# Mutational analysis of a nanobody designed against ribosomal protein uL5

The starting design is a 123-residue nanobody (VHH) modelled against helices and adjoining loops of the large ribosomal subunit protein uL5 from Orientia. All structures and outcomes described here are computed, and none has been measured. Residues are numbered sequentially along each chain, without an antibody numbering scheme.

Target sequence: MALSFEELSFKEIKEKERQELQKKFGYSNNHQTPRIKKIVVTMCVGDAVVDSKIIYYVKKCMAMITGQEPGLIKAKKSIAAFKLRKGMPIACKVTLRKKRAEDFIRRLVFEVFPRIKDFKGFSIKSFDREGNFSFGIKDIRVFIEIEDEQKKKDVIDKEIGIGIHIHTSTKSLLKAKALLKMRDIPFYD

Starting design: EVQLLESGGGEVQPGGSLRLSCAASGFTFSNYFMSWYRQAPGKQREWVSVIGLGGSTIYAESVKGRFTISRDNAKNTLYLQMSSLRAEDTAVYYCAKAKGPFTTIYEENIDYWGQGTLVTVKP

Predicted starting complex, target first:
């Protein structure tokens, strides 16, 4: 399906955000307006820590999903329970800012969430006390480019999840929720 | 009971404009993605456009730049402003509500359809 998004510059997105939040909450100046600071995307290498093919596959998937080359997170200490050695890659991470963060949210809302079975939206419980919003997707195959990659049968056939962490500039759950609703993120409460 | 009532269809010359409206009731309109679909004679129903909770819009490629979807949450009304109309835009246009907060670009996610309003673009 060919999807066409209305393109807005980062400045236009920010101005629409400020105007709408001022209408809703009555700010006296722009410095008080909540905003999205960044989106951190993470993928962990679960119990497959001893197989280097898994971390490179995970890194490839992250780059495809986010459009940005991920950094590797390495073990800082040896962990006997997992047979980890210091310096072994255990996860990958991408930090998305500005336009890349906005584009990623639009992809989630319009392309990814509809492909998640039985998804009814989010609860305010997904916010932490700092107003940051976090959730996971259990199977990255809901991203179409990953589904196509799996069809090539040259990759690991394993359910792999992804963590998504939206950082906001406000501790107010009401304001943080409004900020995300402006990005079409669905809440059932 | 959920109701979706389309209006604004009619006959128009090529290059003309029409504005479709969909009056919604029986649900909290502002909590749902809303979309327009259309069905030309003898063809399958196809997605036209969707508008999200925060007003973000996406369009089928065939209508991008000519159609504008909008919503008025205070009036519980969905709109489709159509301009530069062509013969291939002749169809019955449907207002659609998703089962949940999902986008309505996937027909399987739709739980209610309006009755439809006919748009005819004369050759």

The nanobody's Phe33 (CDR1), Val50, Ser56 and Ile58 (CDR2), and Thr103 (CDR3) gather around target Phe110. Nearby, target Asp184 forms hydrogen bonds with Ser56 and the backbone of binder residues 53 to 55. In CDR3, Pro101 and Phe102 cover target Pro114, Phe119, Lys120 and Pro186, while binder Trp47, Tyr59, Glu61 and Ile105 meet the target's N-terminal segment.

## 1. L53G+S56I

The CDR2 variant L53G+S56I is inferior to the starting design by the score. Originally, Leu53 rests against target Asp184 and Pro186, and Ser56 hydrogen-bonds to Asp184. The variant cannot be placed reliably on the target. Isoleucine lacks the hydroxyl and glycine may loosen the loop, but their effects cannot be separated.

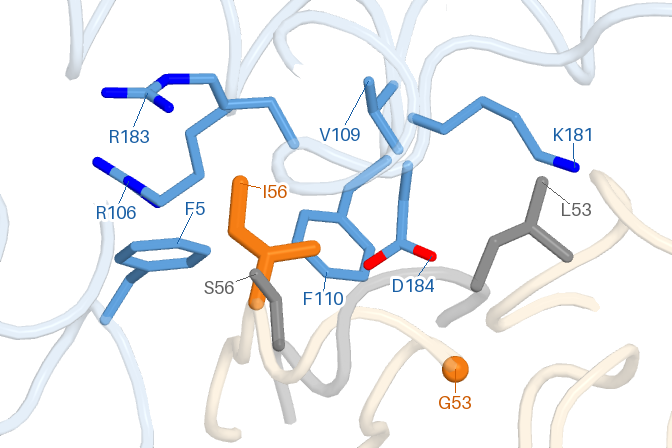
L53G+S56I near target Phe110 and Asp184, with old side chains in gray, new ones in orange and target residues in blue. Here and below, any dashes link polar atoms that lie close in one sampled model; the text goes by what most predictions agree on, which may be fewer bonds.

## 2. Y106K

Y106K, in CDR3, leaves the score essentially unchanged and is not retained. Tyr106 only grazes target Pro114, and the lysine only grazes Arg115, so there is probably little to gain or lose in this pose.

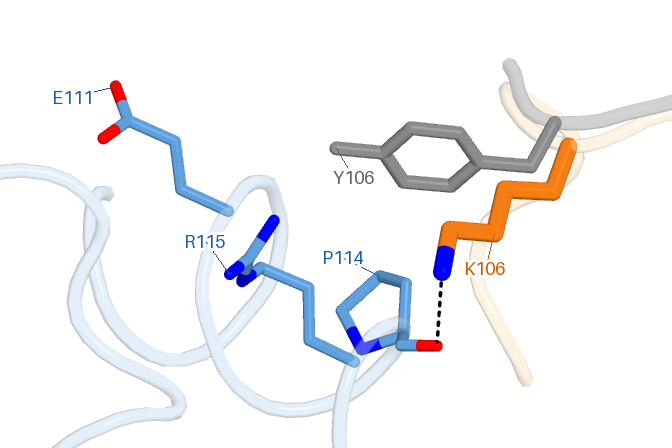
Y106K beside target Glu111, Pro114 and Arg115.

## 3. T57A

With T57A in CDR2, the variant is about level with the starting design. Thr57 hardly reaches target Glu6, whereas Ala57 makes a main-chain hydrogen bond with its backbone. Binder Leu53 meanwhile loses contact with target Pro186. The changes may offset each other, and threonine stays.

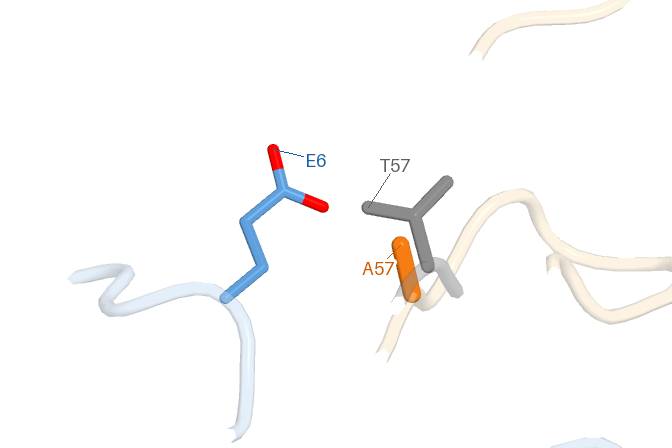
T57A next to target Glu6.

## 4. V50I+G52Y

By the score, the CDR2 pair V50I+G52Y is inferior. In the starting design Val50 lies against target Phe110 and Gly52 skims Asp184; the variant has no dependable pose. Both mutations add bulk near the centre of the interface, which suggests crowding by one or both.

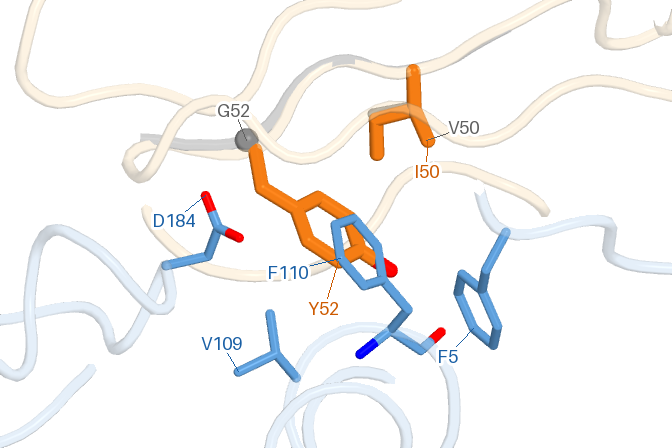
V50I+G52Y laid onto the earlier design's pose, with target Phe5, Val109, Phe110 and Asp184.

## 5. G52R

G52R alone is far inferior by the score. An arginine might be expected to pair with target Asp184, which Gly52 just reaches, yet no credible complex emerges. The position may lack room for a large side chain, or CDR2 may need a backbone shape that glycine adopts most easily.

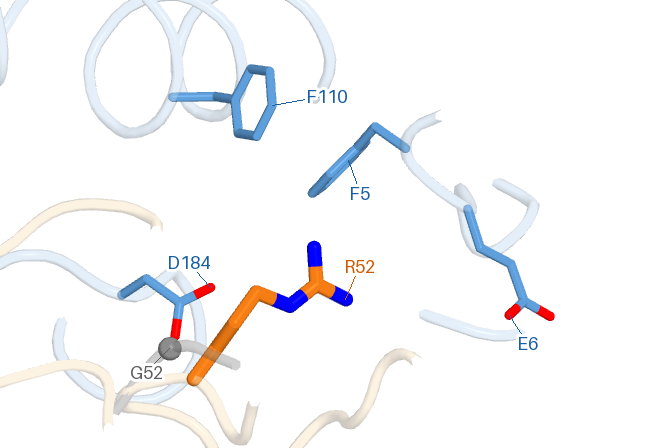
G52R with target Phe5, Glu6, Phe110 and Asp184.

## 6. N31A+V50L

Combining N31A in CDR1 with V50L in CDR2 gives a markedly inferior score. Asn31 has only a marginal contact with target Lys181, whereas Val50 sits against Phe110, so the longer leucine is the likelier cause. The variant's placement is uncertain, however, and neither mutation is tested alone.

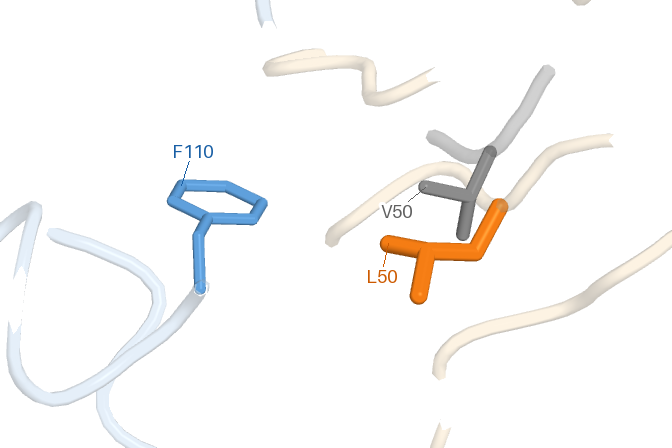
V50L beside target Phe110.

## 7. I58F+P101T

I58F+P101T, spanning CDR2 and CDR3, is inferior by the score, leaving the starting design as the best design so far. Two packing sites change together: Ile58 against target Phe5 and Phe110, and Pro101 against Lys120 and Pro186. The new ring may fit poorly, or losing proline may relax CDR3, but there is no trustworthy pose to distinguish these explanations.

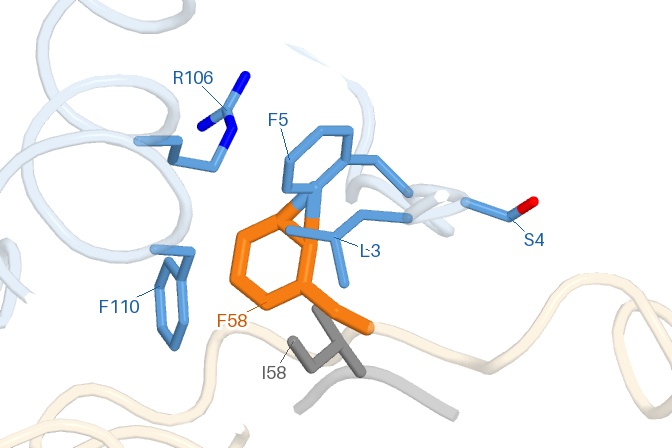
I58F among target Leu3, Phe5, Arg106 and Phe110.

## 8. L53S+S56N

L53S+S56N is superior by the score and becomes the best design so far. Ser53 gives up leucine's packing for a side-chain hydrogen bond to target Asp184. Asn56 preserves the contact with Phe110, bonds to Asp184 through both side chain and backbone, and reaches the backbone of target Met182. Elsewhere, binder Thr57, Phe102 and Tyr106 gain contacts with target Arg106, Phe113 and Arg115, respectively.

Compared with glycine and isoleucine in variant 1, small hydrogen-bond donors appear better suited to the carboxylate of Asp184, although the credit belongs to the pair.

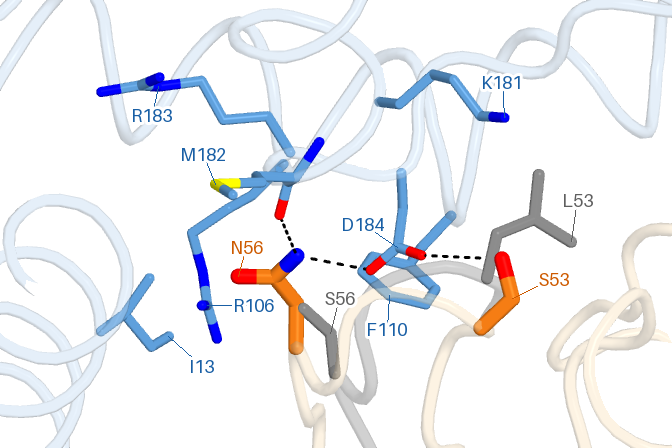
L53S+S56N with target Arg106, Phe110, Met182 and Asp184.

## 9. G54H

Adding G54H in CDR2 yields a superior score, and the mutation is carried forward. Gly54 offers just a backbone hydrogen bond to target Asp184. Histidine keeps it, lies against Lys181 and Met182, and adds hydrogen bonds to Asp184 and the Lys181 backbone. The gain plausibly comes from covering surface that glycine cannot reach.

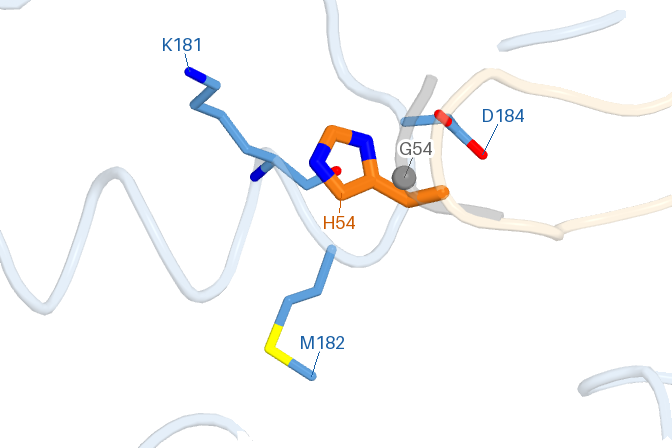
G54H beside target Lys181, Met182 and Asp184.

## 10. Y106R

Relative to the best design so far, Y106R is inferior by the score and is discarded. Tyr106 now rests on target Glu111, Pro114 and Arg115 and hydrogen-bonds to the Glu111 backbone. Arginine forfeits these contacts and brings a positive charge close to Arg115. Binder Thr57 also loses its bonds to target Glu6 and Arg106, although His54 and Phe102 gain some packing.

Lysine was probably tolerated in variant 2 because the position was then scarcely engaged. The cost of a substitution can thus depend on the surrounding design.

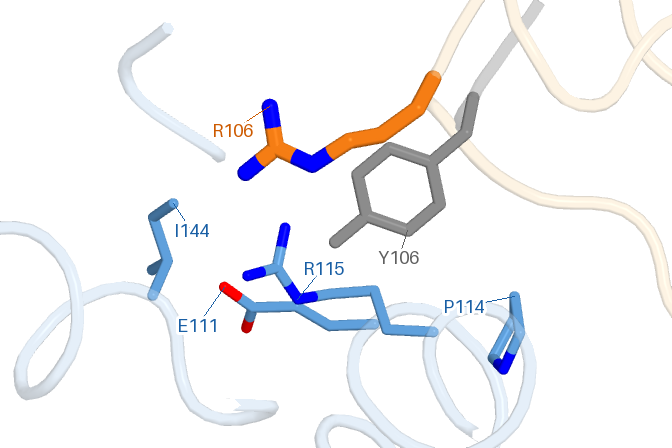
Y106R near target Glu111, Pro114 and Arg115.

## 11. F33W

The CDR1 mutation F33W proves far inferior by the score. Phe33 fits against target Val109, Phe110 and Asp184, and with tryptophan the nanobody has no well-defined placement. Although aromatic character is conserved, the double ring is probably too large for this central site.

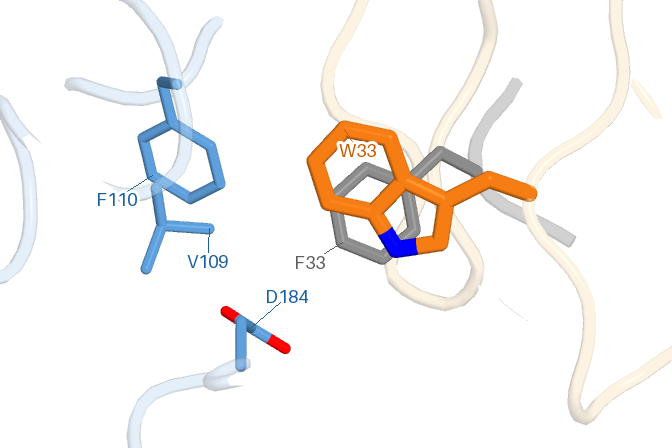
F33W with target Val109, Phe110 and Asp184.

## 12. I58Y

I58Y, in CDR2, is superior by the score and joins the retained mutations. Ile58 at this stage contacts only target Phe110, while tyrosine spans Arg106, Phe110 and Glu111 and hydrogen-bonds to Glu111. Binder His54, Phe102 and Ile105 gain packing on target Asp184, Lys120 and Phe110, respectively, and Thr57 loses its bond to Glu6.

A ring tipped with a hydroxyl seems to suit this hydrophobic patch with its charged rim. The phenylalanine of variant 7 does not isolate the hydroxyl's role, since it came with P101T in an earlier design.

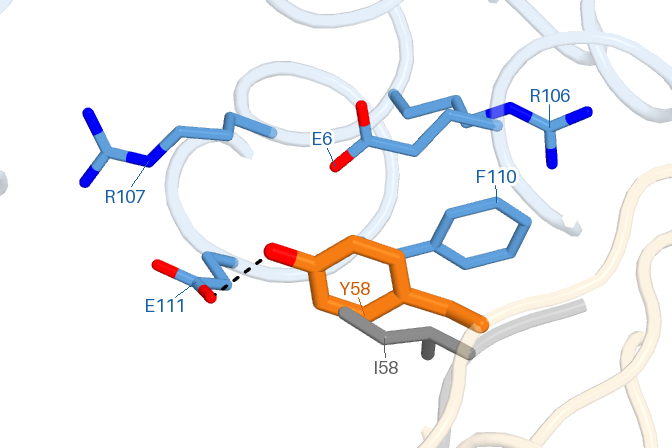
I58Y among target Arg106, Phe110 and Glu111.

## 13. S53Y

By the score, S53Y is greatly inferior to the best design so far. Ser53 now contributes only a backbone bond to target Asp184. Tyrosine keeps this, adds packing on Lys181, Asp184 and Pro186, and bonds to the Phe187 backbone.

The nanobody shifts, however. Its Pro101 gains contacts with target residues 186 to 188, but Val50 leaves target Phe110, and His54 loses its packing on Lys181 and its side-chain bond to Asp184. The new contacts apparently fail to compensate for disturbing the core.

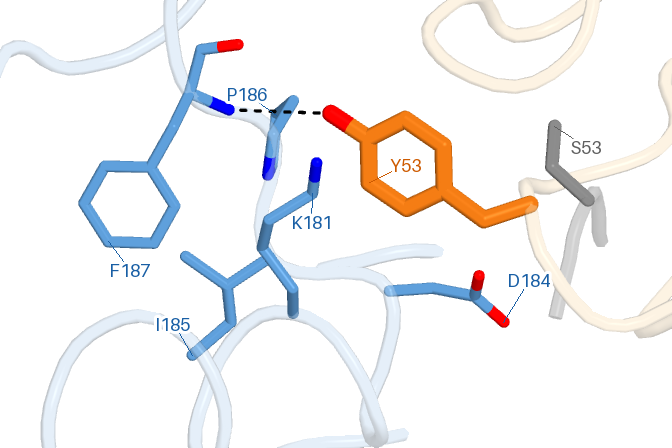
S53Y with target Lys181, Asp184, Pro186 and Phe187.

## 14. H54R+Y58N

The double mutation H54R+Y58N is far inferior by the score. Arg54 touches only target Asp184, with none of histidine's hydrogen bonds, and the shorter Asn58 retains only Phe110. The pose moves, and binder Tyr106 no longer rests on target Glu111. Both sites lose contacts, so each may contribute.

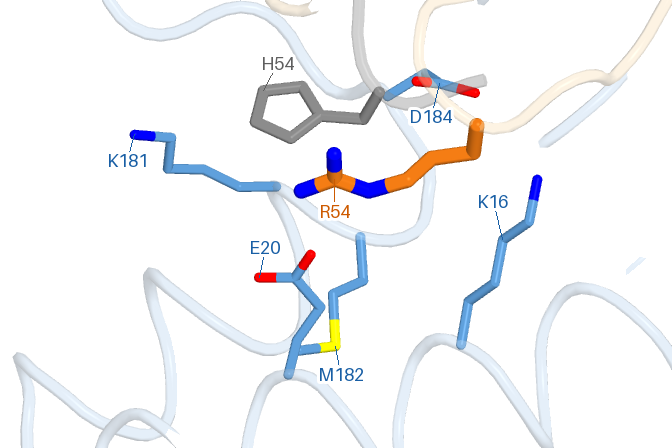
H54R near target Lys16, Lys181, Met182 and Asp184.

## 15. H54F+T103D

H54F+T103D is comparable by the score to the best design so far and is not adopted. Phe54 preserves the packing on target Lys181, Met182 and Asp184 and the backbone bonds to Lys16 and Asp184, but lacks histidine's side-chain bonds. In CDR3, Asp103 only brushes target Pro114, on which Thr103 rests. Unless the mutations compensate for each other, ring packing at position 54 appears to matter more than side-chain hydrogen bonding.

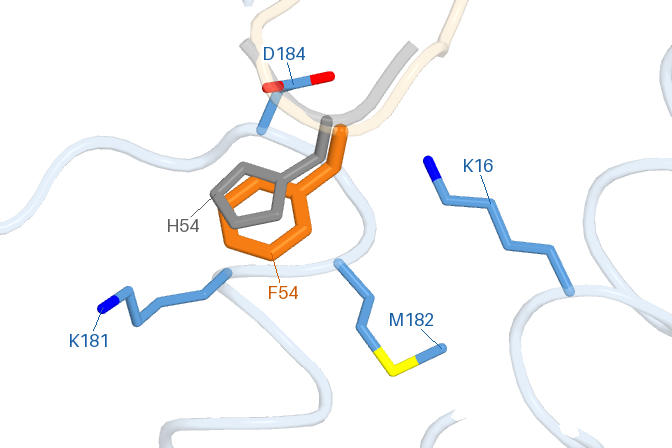
H54F beside target Lys16, Lys181, Met182 and Asp184.

## The final design and the target's preferences

The best design overall is variant 12, which carries L53S+G54H+S56N+I58Y. It is far superior to the starting design by the score, and its interface is predicted with confidence.

Final design: EVQLLESGGGEVQPGGSLRLSCAASGFTFSNYFMSWYRQAPGKQREWVSVIGSHGNTYYAESVKGRFTISRDNAKNTLYLQMSSLRAEDTAVYYCAKAKGPFTTIYEENIDYWGQGTLVTVKP

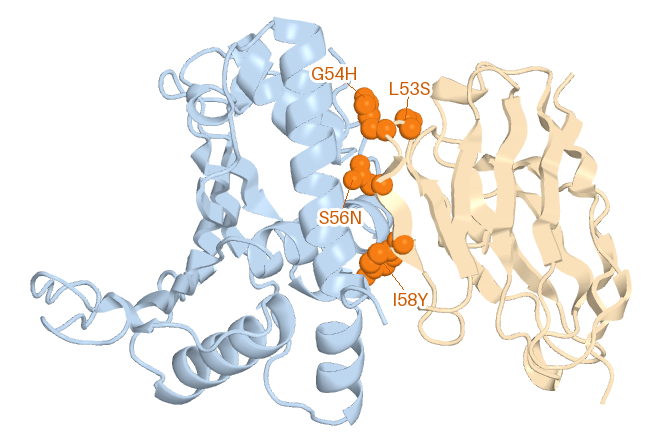
The final complex, with the target in pale blue, the binder in pale orange and the side chains that differ from the start as orange spheres.

The predictions favor a binder that encloses target Phe110 with hydrophobic side chains and surrounds target Asp184 with hydrogen-bond donors. Binder Phe33, Val50, Tyr58 and Ile105 serve the first role, with Tyr58 also bonding to target Glu111. The CDR2 backbone serves the second, supported by the small polar pair Ser53 and Asn56 and a ring at position 54, either histidine or possibly phenylalanine. In CDR3, Phe102 covers target Phe119, Lys120 and Pro186, while Tyr106 covers Glu111, Pro114 and Arg115.

The predictions disfavor tryptophan at binder position 33, large residues in place of Gly52, tyrosine at 53, and arginine at 106 once that position lies against target Arg115. Enlarging Val50 and replacing the rings at 54 and 58 with nonaromatic side chains also appear unfavorable, though that evidence comes only from paired mutations. Added bulk is expected to help binding where it reaches new surface while preserving the contacts around Phe110 and Asp184.